# Interface mutations in a minibinder against an Aquirufa glucosamidase-like protein

The starting design was a 75-residue minibinder that, as modelled, laid two helices across a largely helical surface of its target, the mannosyl-glycoprotein endo-beta-N-acetylglucosamidase-like domain-containing protein from Aquirufa. All structures and binding outcomes described here were computed, not measured.

Target sequence: MKPIFFFIVLFFQLSAQAFQGTQEKIQRYKPFIDSLSQVYGIPSKLIVGVGICESGFGQSKQSIKQHNYFGLRGKYSRKKKSSFKHYARPEDSMVDFCEVLASKKYYIMLKGNPDAMKWTRAMAKAHYAANAKRWIRLMKKSFTLIN

Starting binder sequence: NPLTKAKVRGKGYSFKMIAKAQKRARRRRKALKKELKKAGGKRRRELEKAIASVERGLANLALFLEVNREDRRAA

Predicted complex (target, then binder):
């Protein structure tokens, strides 16, 4: 009983700290993401949600170094031993993510639609992630963190 | 304005990527205006709201680029 209770309390404290760091980054970039949402017709909730799933919205060591909040890949670099894109600023990764979505067939049908779950299901159907069911569960959870 | 507080000192990436967003937004605005010519009732009001949203987003991105252009001149 007591060891289990202690473990649960410690886990909860770590989750709260991670949540605050993610929330601070989301608030910092909210005005820019809202502007992208307006010009692309992609829900802000979707953009933030994918960023949460791919990097904890700028919390991963990789996203901090590369400014790549969305795990976007390009040509493999022998020098960097990676295909992850590097950006000068996180905002560039946000635009590039929106451009990736804008290149997809489902974008034509969904642009201007505010329903982030419709976008999520379309992305899963188009094989955005290797494990579609797991990715949809993670996206649903990420939406509860955005409020 | 929150965008002016978030000054960005970037190389060509910032300008190139935002320019792509602006170009797509202008194409989207053009397509919405074309559809508006044929629309009435509820659909017309929806298109007017969408156009206004795109125009607000374009204004904010232009401000973001202006802040970056001024930083380059100062640097």
């Amino acid at each position: 009983m007591k060891p289990i209770f202690f473990f649960i309390v410690l886990f909860f404290q770590l989750s709260a700290q991670a949540f605050q760091g993610t929330q601070e980054k989301i608030q910092r970039y909210k005005p820019f993401i809202d502007s992208l949402s307006q010009v692309y017709g992609i829900p802000s909730k979707l953009i933030v949600g994918v960023g949460i799933c791919e990097s904890g919205f700028g919390q991963s060591k990789q996203s901090i170094k590369q400014h790549n909040y969305f795990g976007l890949r390009g040509k493999y670099s022998r020098k960097k031993k990676s295909s992850f894109k590097h950006y000068a600023r996180p905002e560039d990764s946000m635009v590039d993510f929106c451009e990736v979505l804008a290149s997809k067939k489902y974008y034509i049908m969904l642009k201007g639609n505010p329903d982030a779950m419709k976008w999520t299901r379309a992305m899963a159907k188009a094989h955005y992630a290797a494990n579609a069911k797991r990715w949809i569960r993670l996206m649903k959870k990420s939406f509860t963190l955005i409020n | 304005n929150p965008l002016t507080k978030a000054k960005v000192r970037g190389k060509g990436y910032s300008f190139k990527m935002i320019a792509k967003a602006q170009k797509r937004a202008r194409r989207r605005r053009k397509a919405l205006k074309k559809e508006l010519k044929k629309a009435g009732g509820k659909r017309r009001r929806e298109l007017e709201k969408a156009i206004a949203s795109v125009e607000r987003g374009l204004a904010n991105l232009a401000l973001f680029l202006e802040v970056n252009r001024e930083d380059r001149r100062a640097a």

Just ahead of the binder's helix 1, Ser14 hydrogen-bonded to target Asp92. Along that helix, Met17, Ile18, Ala21, Arg24, Ala25 and Arg28 covered a patch that included target Phe32, Val39, Tyr40 and Val95. In helix 2, the Gly57 backbone hydrogen-bonded to target Gln38, while Leu61 and Phe64 met target Phe32.

## Helix 1 and its surroundings

Step 1 was A21V, at a binder alanine resting on target Tyr40. The modelled interface deteriorated sharply, and the starting design remained the running best. The variant could not be placed reliably, which suggests there was too little room for a branched side chain.

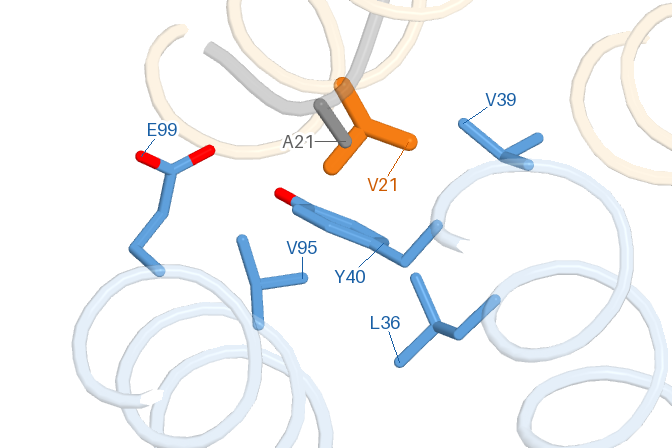
A21V, with the old side chain in gray, the new one in orange, and target residues including Leu36, Tyr40 and Val95 in blue. These views use one predicted model apiece and draw its polar contacts as dashes; the text counts only contacts that most of the models share.

In step 2, R24F replaced an arginine that lay against target Tyr40 and Ala102 and formed a salt bridge with Glu99. The variant was predicted to bind far better and became the running best. Phe24 kept the Tyr40 and Ala102 contacts and also reached target Tyr107. Binder Ala21 gained target Val95, and binder Arg28 exchanged its Tyr40 contact for a hydrogen bond to the Val39 backbone. Seating a ring among nonpolar and aromatic groups probably outweighed the lost salt bridge.

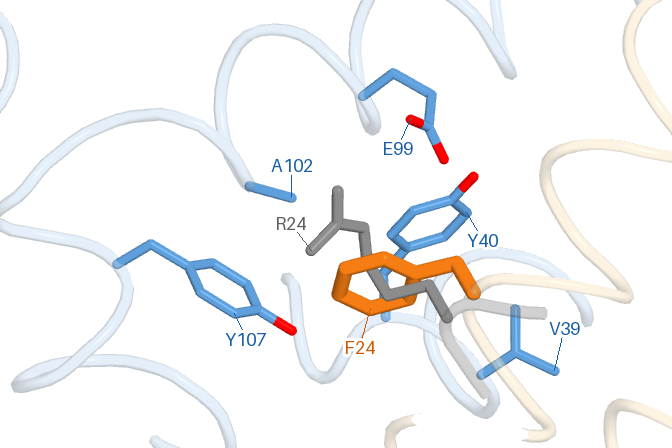
R24F among target Tyr40, Glu99, Ala102 and Tyr107.

Step 3, F24N+S53Y, changed that phenylalanine together with a helix 2 serine that grazed target Gln38. The pair was far inferior by the score and was dropped. No dependable pose emerged. Losing the ring was a plausible cause, although the bulky tyrosine may have contributed.

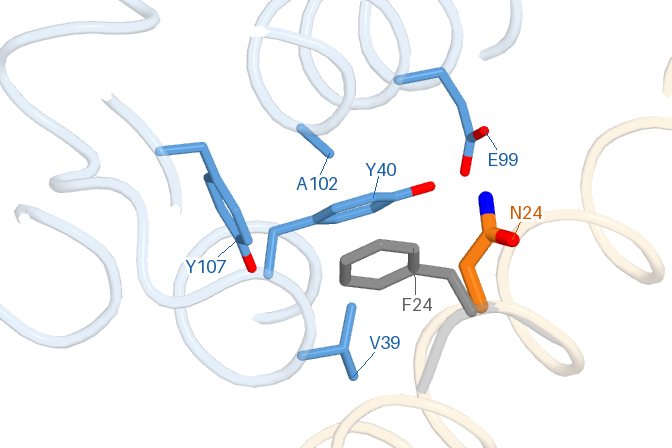
F24N overlaid on the earlier pose, near target Tyr40, Ala102 and Tyr107.

Step 4 combined S14E+R56L. In the running best, Ser14 only brushed target Ala88 and Asp92, and Arg56 only brushed target Gln38. The modelled interaction got much weaker, so neither mutation was kept. The binder shifted, and neither new residue held a stable contact. Glutamate may have been repelled by Asp92, but its effect was not isolated.

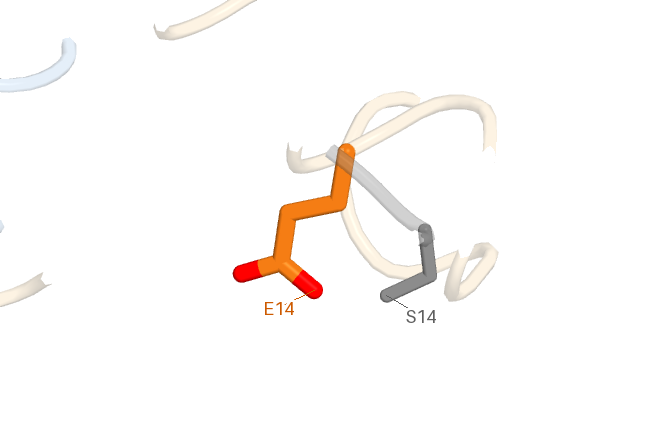
S14E, with the old binder overlaid on the variant's pose.

Step 5, K16L, altered a helix 1 lysine with no consistent target partner. The variant was predicted to bind about as well, and the running best stood. Leu16 likewise found no partner, which probably explains the indifference. Binder Arg28 regained target Tyr40, while binder Ala21 lost target Val95.

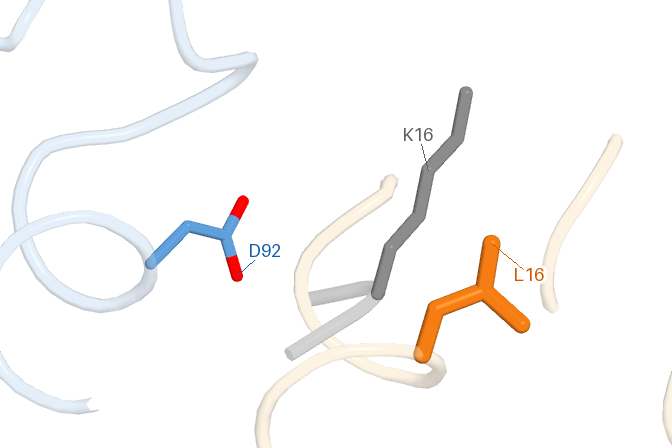
K16L near target Asp92.

In step 6, F24I+R28H replaced both the ring lying on target Tyr40, Ala102 and Tyr107 and the arginine bonded to the target's Val39 backbone. The modelled interface deteriorated greatly, and the pair was discarded. The binder moved elsewhere, with Ile24 on target Ile4, Phe7 and Ile8, and His28 just reaching Ile8. Hydrophobicity alone may not have replaced a flat ring, though either mutation could have been responsible.

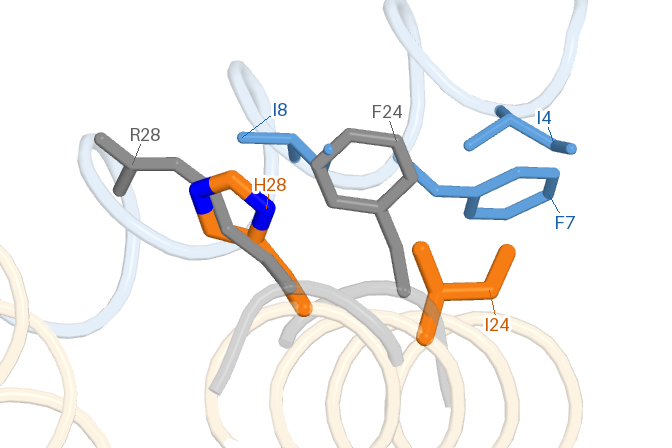
F24I+R28H with target Ile4, Phe7 and Ile8, the old binder overlaid.

Step 7, F24Q, changed the same ring on its own. This variant was predicted to bind far worse, so Phe24 stayed. The pose again differed, with Gln24 against target Phe7 and Ile8. A flexible polar amide apparently could not anchor the helix at the target's Tyr40 patch.

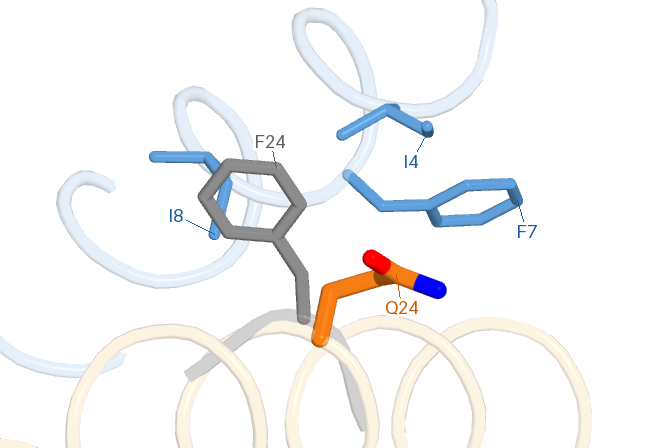
F24Q with target Phe7 and Ile8, the old binder overlaid.

## The two helices along target Ser35 to Tyr40

Step 8 was N60T, at a helix 2 asparagine in light contact with target Ser35 and Gln38. The modelled interaction got weaker, and the mutation was set aside. In a different pose, Thr60 lay on target Ala18 and Phe19. The shorter, β-branched threonine may have suited both the helix and its polar neighbours less well.

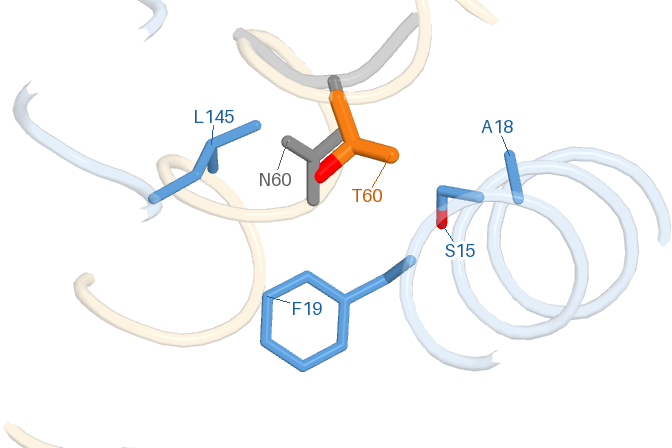
N60T with target Ser15, Ala18, Phe19 and Leu145, the old binder overlaid.

Step 9, L58E, put a charge where leucine had skimmed target Val39. By the score the variant was level with the running best, which was retained. Glu58 skimmed the same valine, although binder Leu61 lost its contact there. The position was probably exposed enough to tolerate a carboxylate.

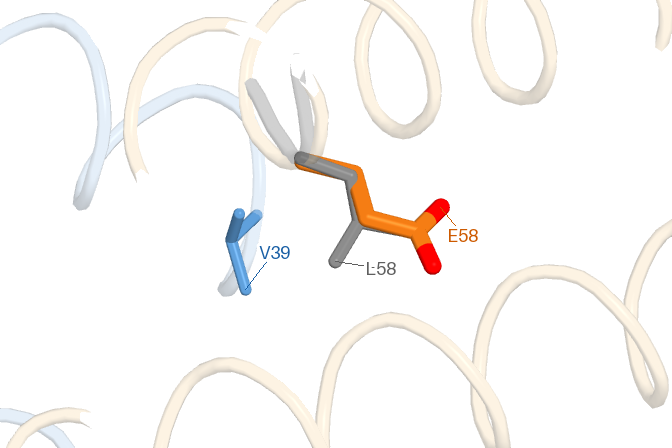
L58E beside target Val39.

Step 10, A21L, enlarged the alanine that now sat against target Tyr40 and Val95. The result was far inferior by the score, and alanine was kept. As with valine, no reliable pose was found, consistent with a tight gap that admitted only a small side chain.

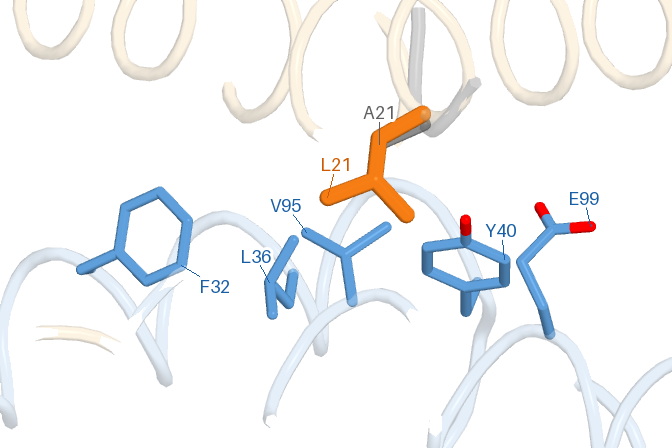
A21L overlaid on the earlier pose, among target Leu36, Tyr40 and Val95.

In step 11, K7Q+L58V changed a loop lysine without a steady partner and the leucine at the edge of target Val39. The modelled interface improved, and both mutations entered the running best. Gln7 lightly met target Pro31, while Val58 stayed marginal. Binder Leu3 gained target Pro31, and binder Lys20 gained target Glu99. Binder Leu61 traded target Val39 for Leu36, and binder Phe64 lost target Glu91. The benefit may have come from this resettling, and neither mutation could be credited alone.

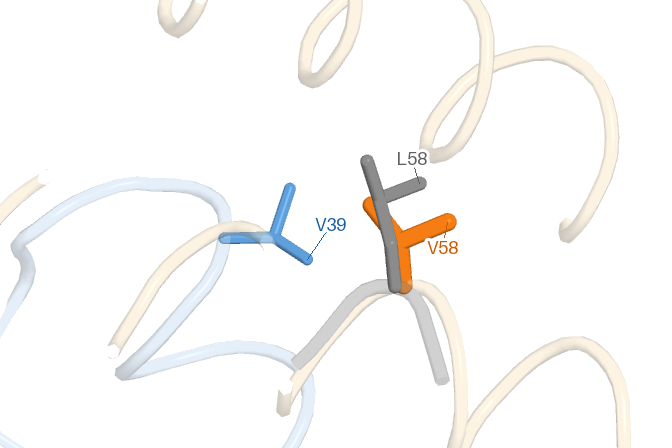
L58V beside target Val39.

## The N-terminal loop and the start of helix 1

Step 12, F15L, removed a ring that leaned on target Arg89 and Glu91. The variant was predicted to bind worse and was not carried forward. Leu15 made no lasting contact, the binder's Lys16 and Met17 backbones lost their hydrogen bonds to target Asp92, and binder Leu61 left target Leu36. New contacts from binder Gly12 and Tyr13 evidently did not compensate. The ring may have braced this end of the helix.

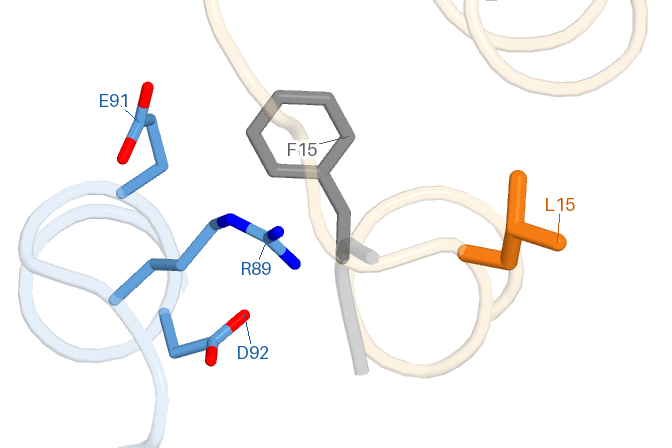
F15L near target Arg89, Glu91 and Asp92.

Step 13 was Y13L, at a loop tyrosine lying against target Arg89. The modelled interaction got weaker, so tyrosine remained. Leu13 touched both Arg89 and Glu91 of the target, so the contacts did not explain the result. An aromatic face may simply have suited the arginine better.

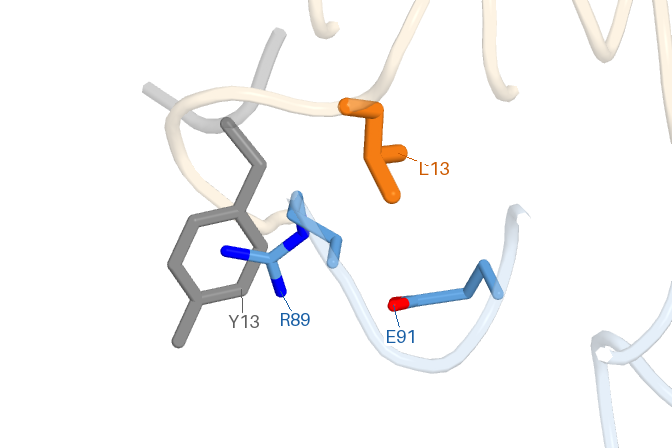
Y13L with target Arg89 and Glu91.

## The centre and edges of the helical face

Step 14, L61V, shortened a helix 2 leucine nestled against target Phe32, Ser35 and Leu36. The modelled interface deteriorated severely, and Leu61 was retained. The variant had no trustworthy placement. Valine probably lacked the reach to fill this space, and it also favors helices less.

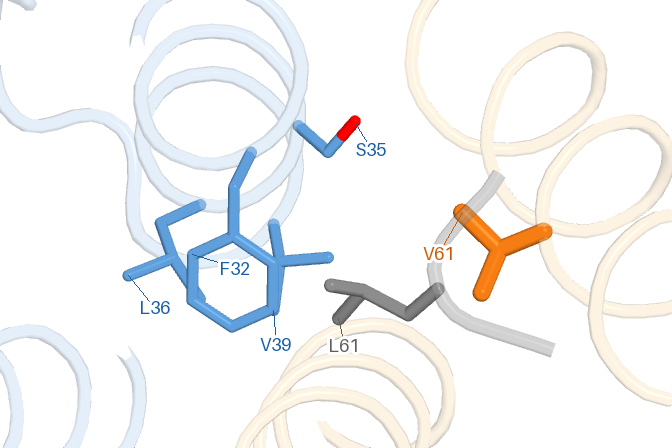
L61V overlaid on the earlier pose, facing target Phe32, Ser35, Leu36 and Val39.

Step 15 paired K16R+G57Y. Binder Lys16 now touched target Ala88 and bonded through its backbone to Asp92, while the Gly57 backbone bonded to target Gln38. Predicted to bind far worse, the pair was rejected. No pose could be assigned with confidence. A tyrosine crowding the close approach between helices seemed a likelier cause than the conservative arginine, but the two were not separated.

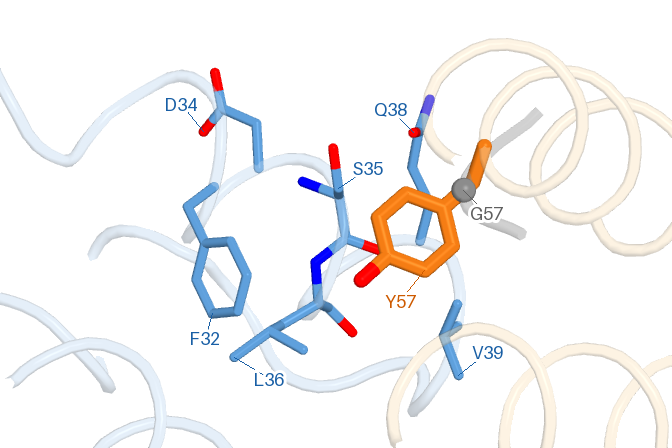
G57Y overlaid on the earlier pose, near target Ser35, Gln38 and Val39.

In step 16, K20R replaced a lysine lying along target Glu99. The modelled interaction was essentially unchanged, and the running best kept lysine. Arg20 met the same glutamate, suggesting that either long, positive side chain served.

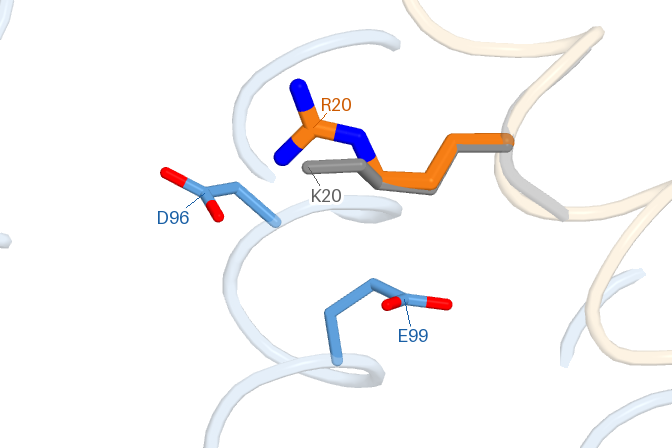
K20R with target Asp96 and Glu99.

Step 17, M17A, trimmed a methionine that contacted target Asp92, Val95 and Asp96 and made a backbone hydrogen bond to Asp92. The variant was superior by the score and became the running best. Ala17 sat against target Glu91. In the binder's loop, Val8 reached target Pro31, and the Lys11 and Gly12 backbones bonded to target Arg28 and Arg89, respectively. In exchange, binder Phe15, Lys16 and Ala21 lost their respective links to target Glu91, Asp92 and Tyr40. Removing nonpolar bulk from an acidic patch may have let the loop settle closer.

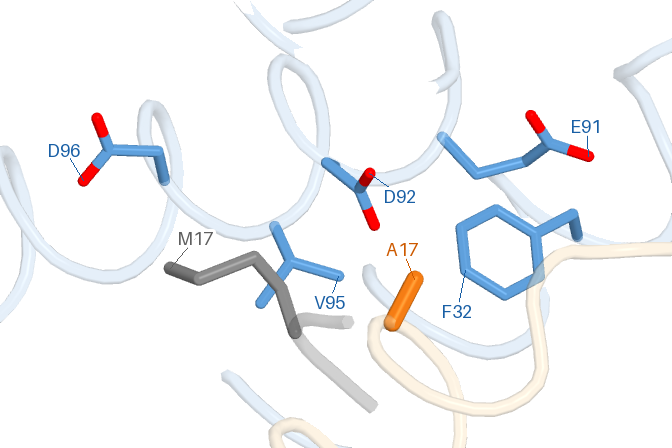
M17A among target Glu91, Asp92, Val95 and Asp96.

Step 18 was V54Y, at a helix 2 valine on the fringe of target Gln38 and Val39. The modelled interface deteriorated, and valine was kept. Tyr54 remained just as peripheral. Binder Phe24 gained target Val39, but binder Val8 lost target Pro31, so the larger ring may have disturbed the fit without adding useful packing of its own.

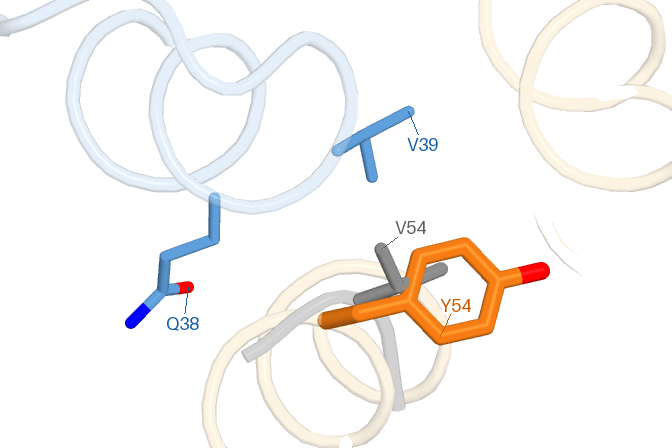
V54Y beside target Gln38 and Val39.

Step 19, R56K, exchanged an arginine that scarcely reached target Gln38. The variant was predicted to bind about equally well and was not adopted. Lys56 made the same glancing contact, as might be expected when charge is conserved at an edge.

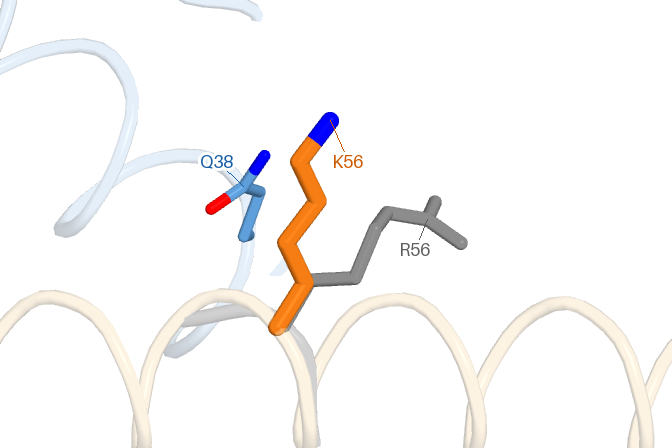
R56K beside target Gln38.

## The whole interface

The best design overall came from step 17 and carried K7Q+M17A+R24F+L58V. It was predicted to bind far better than the start, and its interface was modelled with confidence.

Final binder sequence: NPLTKAQVRGKGYSFKAIAKAQKFARRRRKALKKELKKAGGKRRRELEKAIASVERGVANLALFLEVNREDRRAA

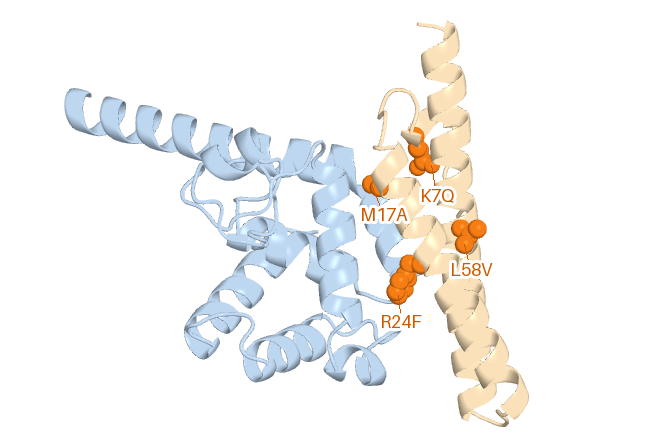
The final complex, with the target in pale blue, the binder in pale orange and side chains differing from the start as orange spheres.

On helix 1, the predictions favored phenylalanine at position 24, against target Tyr40 and Ala102. They also favored small residues at 17 and 21, and accepted lysine or arginine at 20, opposite target Glu99. Aromatics were preferred to leucine at binder positions 13 and 15. In the final model, Tyr13 lay among target Tyr29, Pro31, Phe32 and Glu91, and neighbouring Ser14 hydrogen-bonded to target Glu91 and Asp92.

On helix 2, binder Ser53, Gly57 and Asn60 hydrogen-bonded to target Gln38, and binder Phe64 covered target Pro31, Phe32 and Ser35. The predictions favored asparagine over threonine at 60 and leucine over valine at 61, although Leu61 was not among the final model's main contacts. The peripheral positions 56 and 58 tolerated lysine and glutamate, respectively.

The single changes most strongly disfavored were enlarging binder Ala21, making position 24 a polar amide and shortening Leu61. Tyrosine facing target Gln38 also fared poorly, alone at binder position 54 and in paired mutations at 53 and 57. Overall, the predictions favored a few well-placed aromatic anchors, with compact side chains where the helices drew close to the target.